# Tuning a helical minibinder against a Hymenobacter protein

The target was the secretion system C-terminal sorting domain-containing protein from Hymenobacter sp. DG25B, possibly just one domain of it.

Target sequence: MVSSYDSYNNHLGTTFADWKNNIWATTAGTSYQLSYTDNAEIKSRIYKLFNVAANQFVNKTKTYYKDFAAVILAAKNTQQLNKLLQLAPNPASDQIIFKLAGLPMHELLTVEVFNSLGQSIQSFRLSPQKANQGHILDVSNLKAGVYSLRLLTSEGPITQRFVRE

Starting minibinder, 79 residues: SEEEFEKIIKSIEEAFDKGKAELKKKSGNNPKLFKSLKKMKKEVLRVLLELFYDNGDFDAVKIIAKAAAKQAKQFVEQN

In silico complex, binder last:
């Protein structure tokens, strides 16, 4: 398994291969082609998937990243804003991945984890690009229970709950 | 569906947990092997989240999850 990243630390793809006939043969993978604005924000993204029958990556979708400020204004309702923050798996065992998509980001986010008593038990800073790609939170040290993940953004707090098994 | 995605994520978690237990049984408490397996698990989960939420491609989630489970099994067998 091999992953690659560009100079902005954005994921460019991951490939899986088997050793067959004295060569590494690709069996599965993802590949991305990114373009950027002058402010180093992702402007467009081509998603490619490895097709075993064709023995090559083939285009699946192209995404254009539009004015996120307009999207955030439309999602003024707290419940709609919280939907920008996605968690998996929930319930979690030792890791949980969170993603915050669709934010126009130049500033570091403050990330906090709260226990069921509302006590902050973890706090760190995260780039919005890494939050958009997905960030892996190690929860192996947490007791079983209900927790809240909160991201402080320029648009306000965004919160989701998760269950640690 | 999100429910089916959560089942796949849990299946991957189980595959890596089983792999860790098998490594412990085979080689004892080897921190280097456990760290490598944990790093592999982290990347797999990141890729699956990307496929499901960014790309909206659940068929690809199934393909990649199968390849990842195979990779974890091969890692354990080789060490």
């Amino acid at each position: 398994m091999v992953s690659s990243y560009d100079s902005y630390n954005n994921h460019l793809g991951t490939t899986f291969a088997d050793w067959k006939n004295n060569i590494w043969a690709t069996t599965a993978g993802t590949s991305y082609q990114l373009s950027y604005t002058d402010n180093a924000e992702i402007k467009s993204r081509i998603y490619k998937l490895f097709n075993v029958a064709a023995n090559q990556f083939v285009n699946k979708t192209k995404t254009y990243y539009k004015d996120f400020a307009a999207v955030i204004l439309a999602a003024k309702n707290t419940q709609q804003l919280n939907k920008l923050l996605q968690l998996a798996p929930n319930p979690a065992s030792d890791q949980i991945i969170f993603k915050l998509a669709g934010l126009p980001m130049h500033e570091l986010l403050t990330v906090e984890v709260f226990n069921s008593l509302g006590q902050s038990i973890q706090s760190f800073r995260l780039s919005p690009q890494k939050a958009n790609q997905g960030h892996i939170l190690d929860v192996s040290n947490l007791k079983a229970g209900v927790y809240s993940l909160r991201l402080l953004t320029s648009e306000g707090p965004i919160t989701q709950r998760f269950v640690r098994e | 569906s999100e429910e089916e995605f959560e089942k796949i994520i849990k299946s991957i978690e189980e595959a890596f947990d089983k792999g860790k237990a098998e490594l412990k049984k085979k080689s004892g408490n080897n921190p280097k092997l456990f760290k490598s397996l944990k790093k592999m698990k982290k990347e797999v989960l990141r890729v699956l989240l990307e496929l499901f939420y960014d790309n909206g491609d659940f068929d690809a989630v199934k393909i990649i999850a199968k390849a990842a489970a195979k990779q974890a099994k091969q890692f354990v067998e080789q060490n």

The site consisted largely of strands. Binder helix 2 ran past target Tyr32, Arg45, Tyr47, Ile97 and Lys99, a mix of aromatic, aliphatic and positive side chains. Helix 1 met the target's Pro89 loop, and helix 3 covered its Phe16.

All structures and binding changes were computed, and none was measured at the bench.

## Round 1: Val47Ser/Asp57Phe

Against the target, Val47Ser/Asp57Phe made for a much worse predicted binder. Binder Val47 had rested on target Thr14, while Asp57 had hydrogen-bonded to target Tyr47 and paired with Lys60. Serine offers less nonpolar surface, and phenylalanine cannot replace a carboxylate. The variant could not be placed reliably, leaving its contacts unknown.

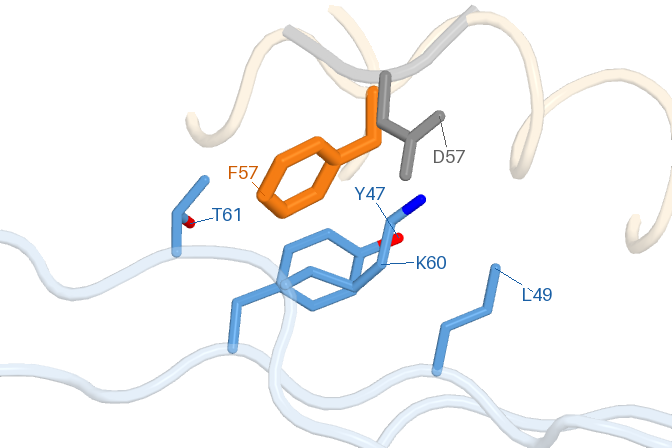
Asp57Phe overlaid on the parent pose, with the old side chain gray, the new one orange, and target residues including Tyr47 and Lys60 blue. Throughout, dashed lines are the polar contacts of just the one model drawn; the discussion ignores those that don't recur across predictions.

## Round 2: Asn55Asp/Gln74Lys

After Asn55Asp/Gln74Lys, the binder was predicted to hold on about as tightly as the parent sequence, which was retained. Asp55 kept the hydrogen bond to target Tyr32 and formed a salt bridge with Arg45, while binder Lys74 paired with target Asp18. However, the pose shifted and binder Glu50 lost target Tyr32 and Arg45, perhaps cancelling those gains.

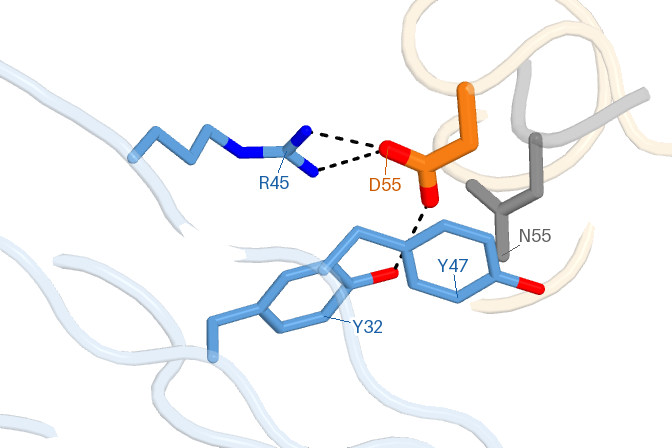
Asn55Asp beside target Tyr32, Arg45 and Tyr47.

## Round 3: Glu43Val/Glu50Asp

Were the binder to take on Glu43Val/Glu50Asp, the expected result would be weaker binding. Val43 still touched target Met1 but gave up hydrogen bonds to Ser3 and Tyr5. Binder Glu50 had engaged target His11, Tyr32 and Arg45, which aspartate only grazed, probably because it is a carbon shorter.

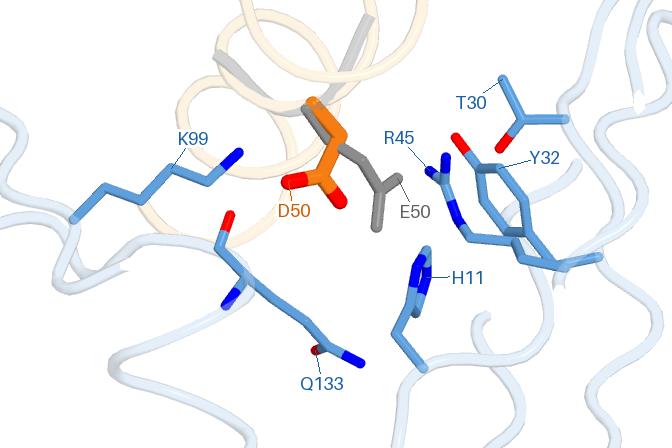
Glu50Asp near target His11, Tyr32 and Arg45.

## Round 4: Leu49Glu/Asn55Lys

With Leu49Glu/Asn55Lys in place, the binder fell far below the parent sequence in predicted binding. No trustworthy pose emerged. Binder Leu49 had nestled against target Ile97 and Lys99, and Asn55 had hydrogen-bonded to target Tyr32 and Arg45. Burying an acid and putting lysine beside arginine were both plausible costs.

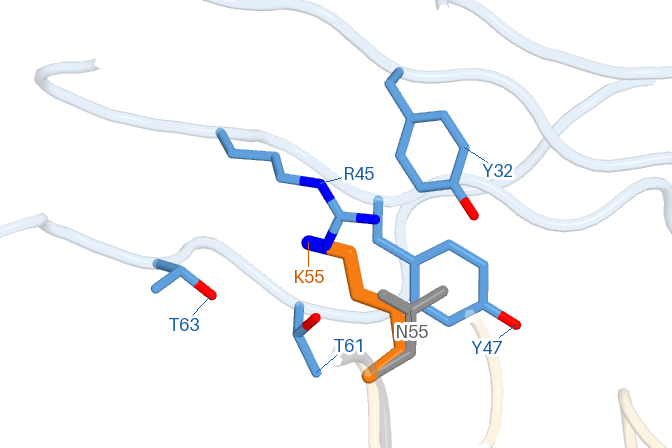
Asn55Lys overlaid on the parent pose near target Tyr32, Arg45 and Tyr47.

## Round 5: Lys41Gln/Lys42Glu

Variant Lys41Gln/Lys42Glu showed a gain in predicted affinity and became the parent sequence. Position 41 gave up its salt bridge with target Asp94 and merely brushed Gln95, while position 42 stayed against target Ile136. Packing appeared elsewhere, including binder Lys10 on target Pro89, but the local contacts did not explain the improvement.

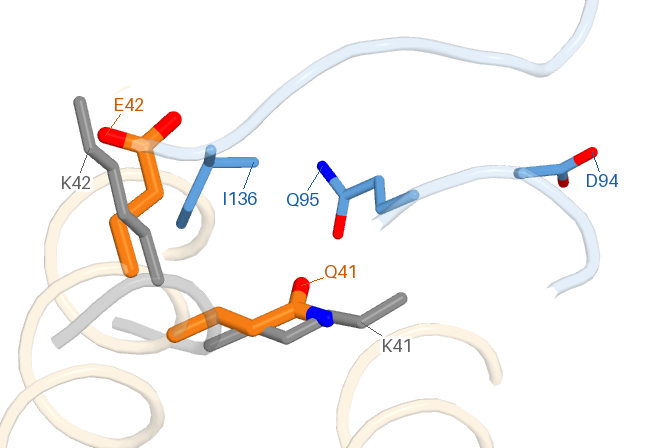
Lys41Gln/Lys42Glu with target Asp94, Gln95 and Ile136.

## Round 6: Gln41Lys/Leu49Glu

Gln41Lys/Leu49Glu made for a far worse binder in the prediction. The pose moved, Glu49 lay against target Leu108 instead of Ile97 and Lys99, and the restored binder Lys41 found no stable partner. Helix 1 also lost contacts with target Pro89 and Glu165. Together with round 4, this suggested that the leucine's niche tolerated an acid poorly.

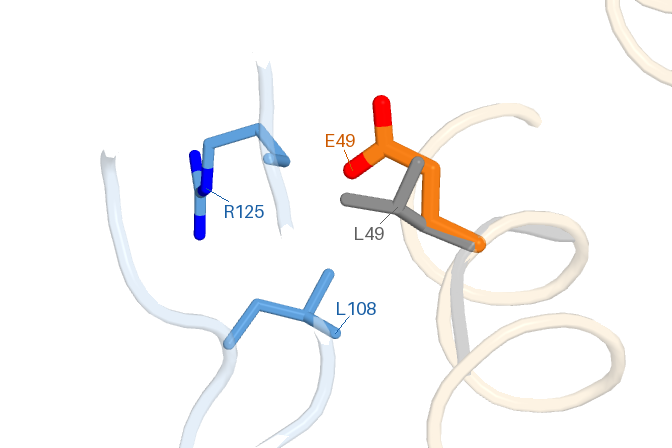
Leu49Glu near target Leu108 and Arg125, with the old binder overlaid on the new pose.

## Round 7: Glu43Ala/Asn55Asp

After Glu43Ala/Asn55Asp, the modelled grip was about as tight as the parent sequence's, and neither substitution was kept. Asp55 again paired with target Arg45, while binder Ala43 lost the hydrogen bonds to target Ser3 and Tyr5. Either those bonds mattered little or the new salt bridge compensated.

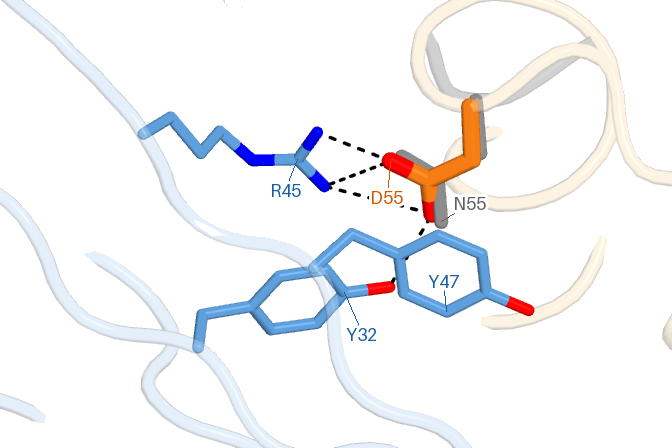
Asn55Asp among target Tyr32, Arg45 and Tyr47.

## Round 8: Glu6Asp/Gln71Glu

Taking on Glu6Asp/Gln71Glu improved predicted binding, and both substitutions joined the parent sequence. Asp6 stayed on target Pro89 but lost a hydrogen bond to the Asn90 backbone. Binder Glu71, like the glutamine, touched target Met1 and Phe16 and hydrogen-bonded to the Met1 backbone. Its negative charge may have suited the modelled chain's amino terminus, though neither change was tested alone.

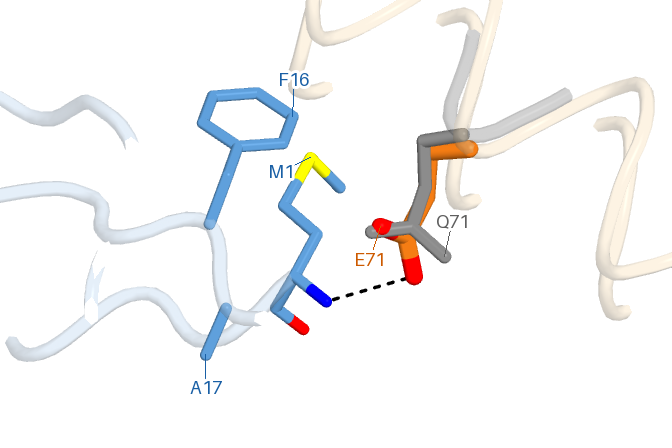
Gln71Glu beside target Met1 and Phe16.

## Round 9: Gln41Thr/Arg46Lys

With Gln41Thr/Arg46Lys in place, the binder was predicted to greatly underperform the parent sequence. Arg46 had lain against target Gln133 and Gly134, hydrogen-bonding to the latter's backbone, whereas lysine settled on target Ile97. Binder Thr41 made no lasting contact. Positive charge alone apparently could not stand in for arginine's broad guanidinium group.

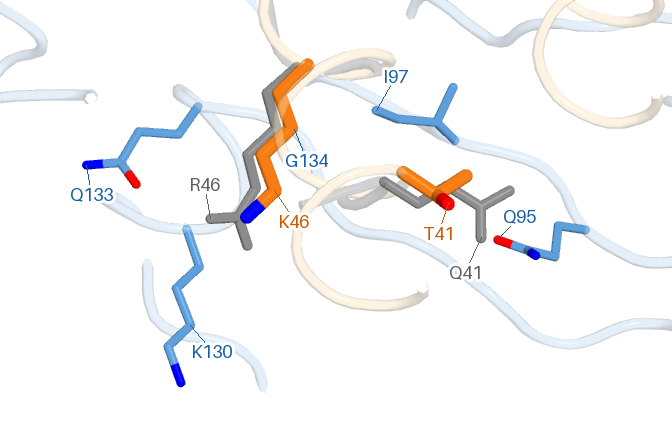
Gln41Thr/Arg46Lys with target Gln95, Ile97, Gln133 and Gly134.

## Round 10: Arg46Leu/Asn55Tyr

Variant Arg46Leu/Asn55Tyr showed a large loss in computed affinity. Leu46 touched target Gly134 and Ile136 without arginine's backbone hydrogen bond. Binder Tyr55 leaned on target Tyr32 and Tyr47 but lacked asparagine's bonds to Tyr32 and Arg45. Packing seemed a poor exchange for these polar links.

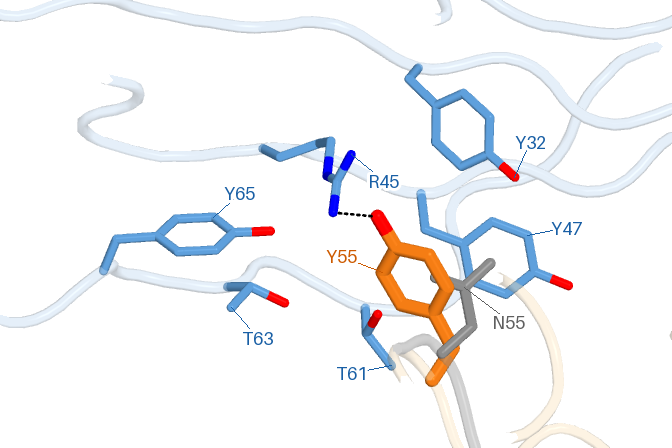
Asn55Tyr near target Tyr32, Arg45 and Tyr47.

## Round 11: Glu13Leu/Lys18Glu

Against the target, Glu13Leu/Lys18Glu made for a worse predicted binder. Leu13 rested on target Pro89 and Gln95 but lost the hydrogen bond to Gln95. Binder position 18 had no persistent target contact before or after. The missing bond, or the charge reversal's effect within the binder, may have been responsible.

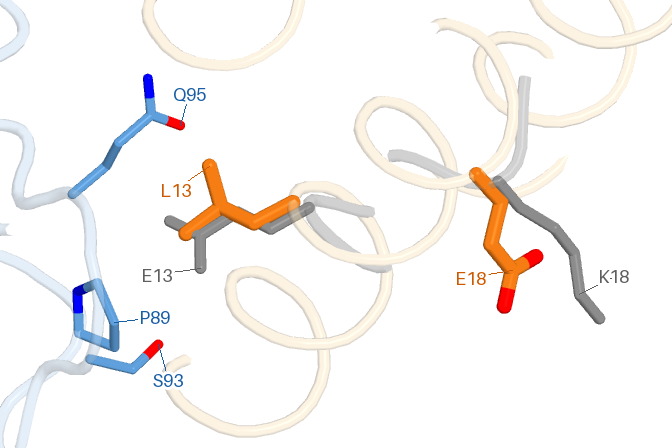
Glu13Leu/Lys18Glu with target Pro89, Ser93 and Gln95.

## Round 12: Lys10Asp/Asp54Glu

After Lys10Asp/Asp54Glu, the binder was expected to hold on more loosely than the parent sequence. Glu54 kept the salt bridge to target Lys99 and also reached Arg45 and Tyr65. Binder Asp10, however, lost lysine's salt bridge to target Glu165 and hydrogen bond to the Pro91 backbone, which may have outweighed those additions.

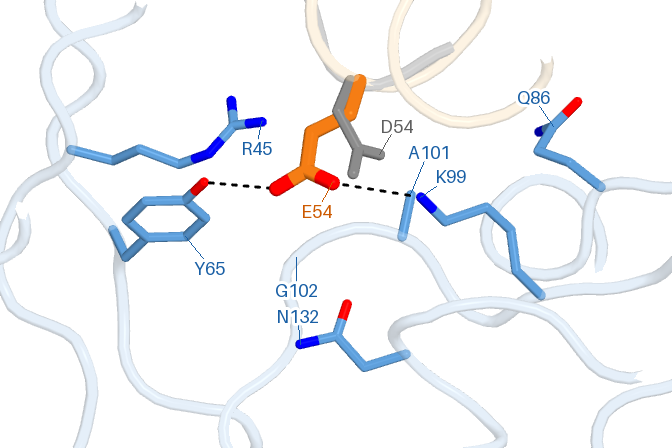
Asp54Glu among target Arg45, Tyr65 and Lys99.

## Round 13: Asp54Glu/Asp57Tyr

Were the binder to adopt Asp54Glu/Asp57Tyr, the predicted result would be a steep loss of binding. The complex was too uncertain to read. Glu54 preserved the charge that had paired with target Lys99, so suspicion fell more on binder Tyr57, which removed the acid facing target Tyr47 and Lys60.

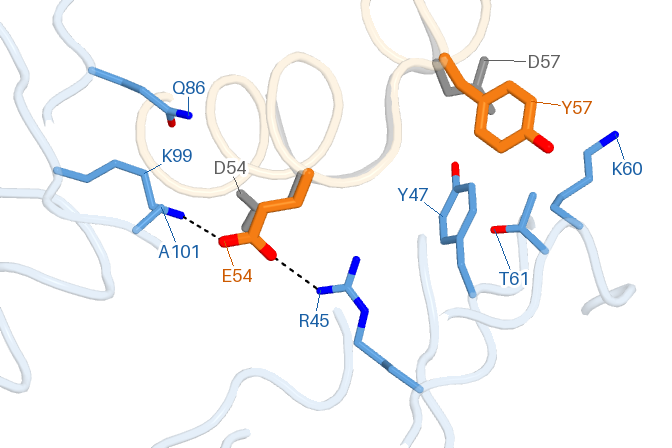
Asp54Glu/Asp57Tyr with target Tyr47, Lys60 and Lys99.

## Round 14: Glu43Ile/Tyr53His

With Glu43Ile/Tyr53His, the binder trailed the parent sequence by a wide predicted margin. Ile43 retained only the contact with target Met1, and binder His53 lost tyrosine's packing against target Gln86. Since alanine at 43 had been tolerated in round 7, isoleucine's branched bulk or the missing tyrosine may have mattered more than the lost hydrogen bonds.

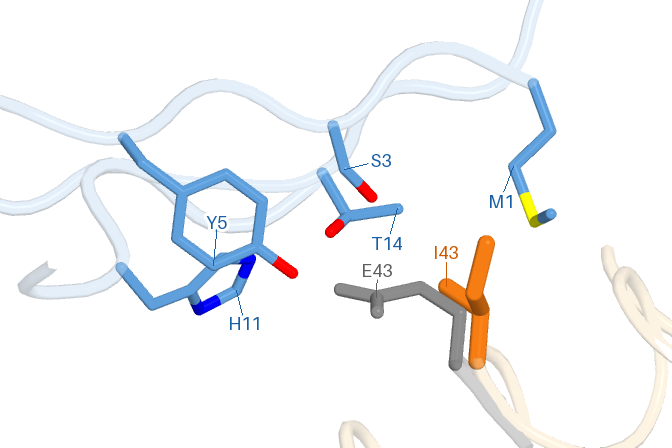
Glu43Ile beside target Met1, Ser3 and Tyr5.

## Round 15: Asp6Leu/Glu43Met

Variant Asp6Leu/Glu43Met lost predicted affinity. Leu6 left target Pro89 and only skimmed Ala88, while binder Phe5 and Lys10 also lost contacts along that loop. Binder Met43 kept target Met1 but not Ser3 or Tyr5. A loosened helix 1 could have contributed, as could a bulky nonpolar residue at 43.

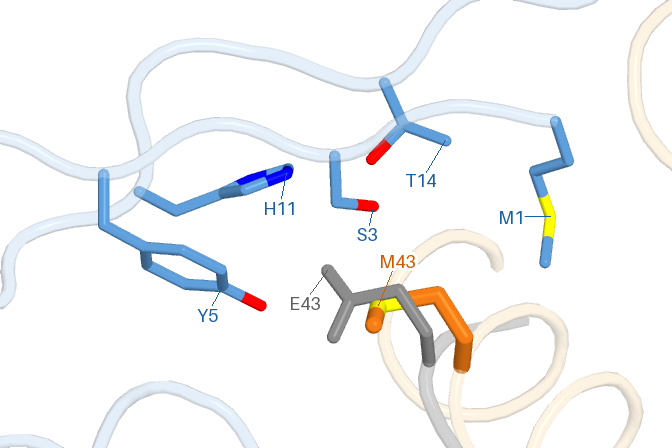
Glu43Met near target Met1, Ser3 and Tyr5.

## Round 16: Asp57Trp/Ile64Lys

Asp57Trp/Ile64Lys made for a much poorer modelled binder. No dependable placement was found. Tryptophan removed the partner of target Lys60, and lysine brought charge where binder Ile64 had covered target Phe16, Ala28 and Gly29. Either mismatch could have disrupted the interface.

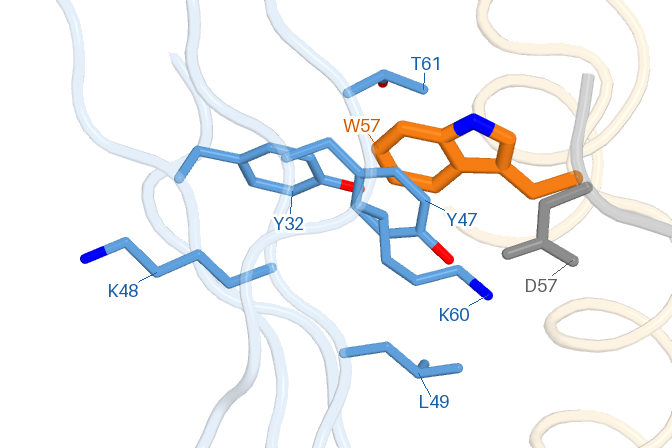
Asp57Trp overlaid on the parent pose near target Tyr47 and Lys60.

## Round 17: Ala68Gly/Gln74Asn

After Ala68Gly/Gln74Asn, the predicted hold was far looser than the parent sequence's. Binder Ala68 had sat against target Phe16, whereas Gln74 had scarcely reached target Asp18. Glycine removes a methyl group and tends to destabilize helices, a plausible explanation that remained unconfirmed without a reliable pose.

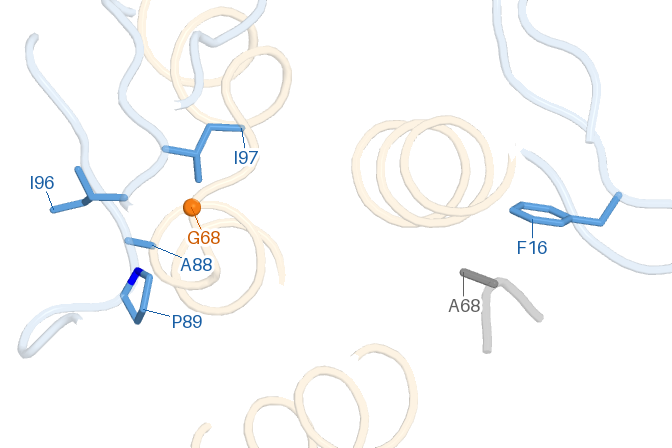
Ala68Gly overlaid on the parent pose, with target residues including Phe16.

## Round 18: Glu13Lys/Phe34Leu

With Glu13Lys/Phe34Leu in place, the binder matched the parent sequence in predicted binding, and the pair was not kept. Lys13 stayed against target Gln95, trading its hydrogen bond for a salt bridge with Asp94, perhaps an even exchange. Binder position 34 had no consistent target contact in either form.

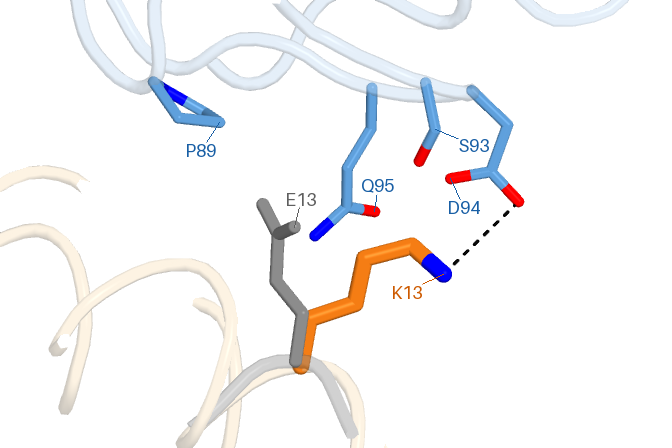
Glu13Lys beside target Asp94 and Gln95.

## The final design

The best design came from round 8 and carried Glu6Asp/Lys41Gln/Lys42Glu/Gln71Glu. It was predicted to bind far better than the starting sequence, with a confidently modelled interface.

Final sequence: SEEEFDKIIKSIEEAFDKGKAELKKKSGNNPKLFKSLKKMQEEVLRVLLELFYDNGDFDAVKIIAKAAAKEAKQFVEQN

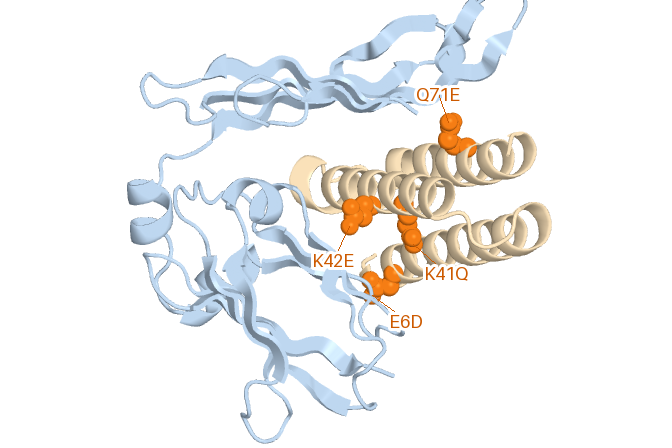
The final complex, with the target pale blue, the binder pale orange and the substituted side chains as orange spheres.

## What this target wants from a binder

The predictions favored nonpolar packing combined with well-placed polar groups, although paired substitutions make each position's role an inference. Binder Val47, Leu49, Ile64 and Ala68 supplied the packing, chiefly against target Thr14, Ile97 and Phe16. Binder Tyr53 added a ring against target Gln86.

The target's positive residues favored acids opposite them: a long Glu50 for target Arg45, Asp54 for target Lys99 and a compact Asp57 for target Lys60. Binder Arg46 suited the target's Gly134 backbone, Lys10 its Glu165, and Glu71 its Met1. Binder position 55 appeared to accept asparagine or aspartate, and position 13 glutamate or lysine.

The predictions disfavored variants with aromatics at binder position 57, glutamate at 49, lysine at 64, glycine at 68, large side chains at 55, nonpolar residues bigger than alanine at 43, or lysine or leucine at 46. An added salt bridge did not reliably help when existing contacts were lost along with it.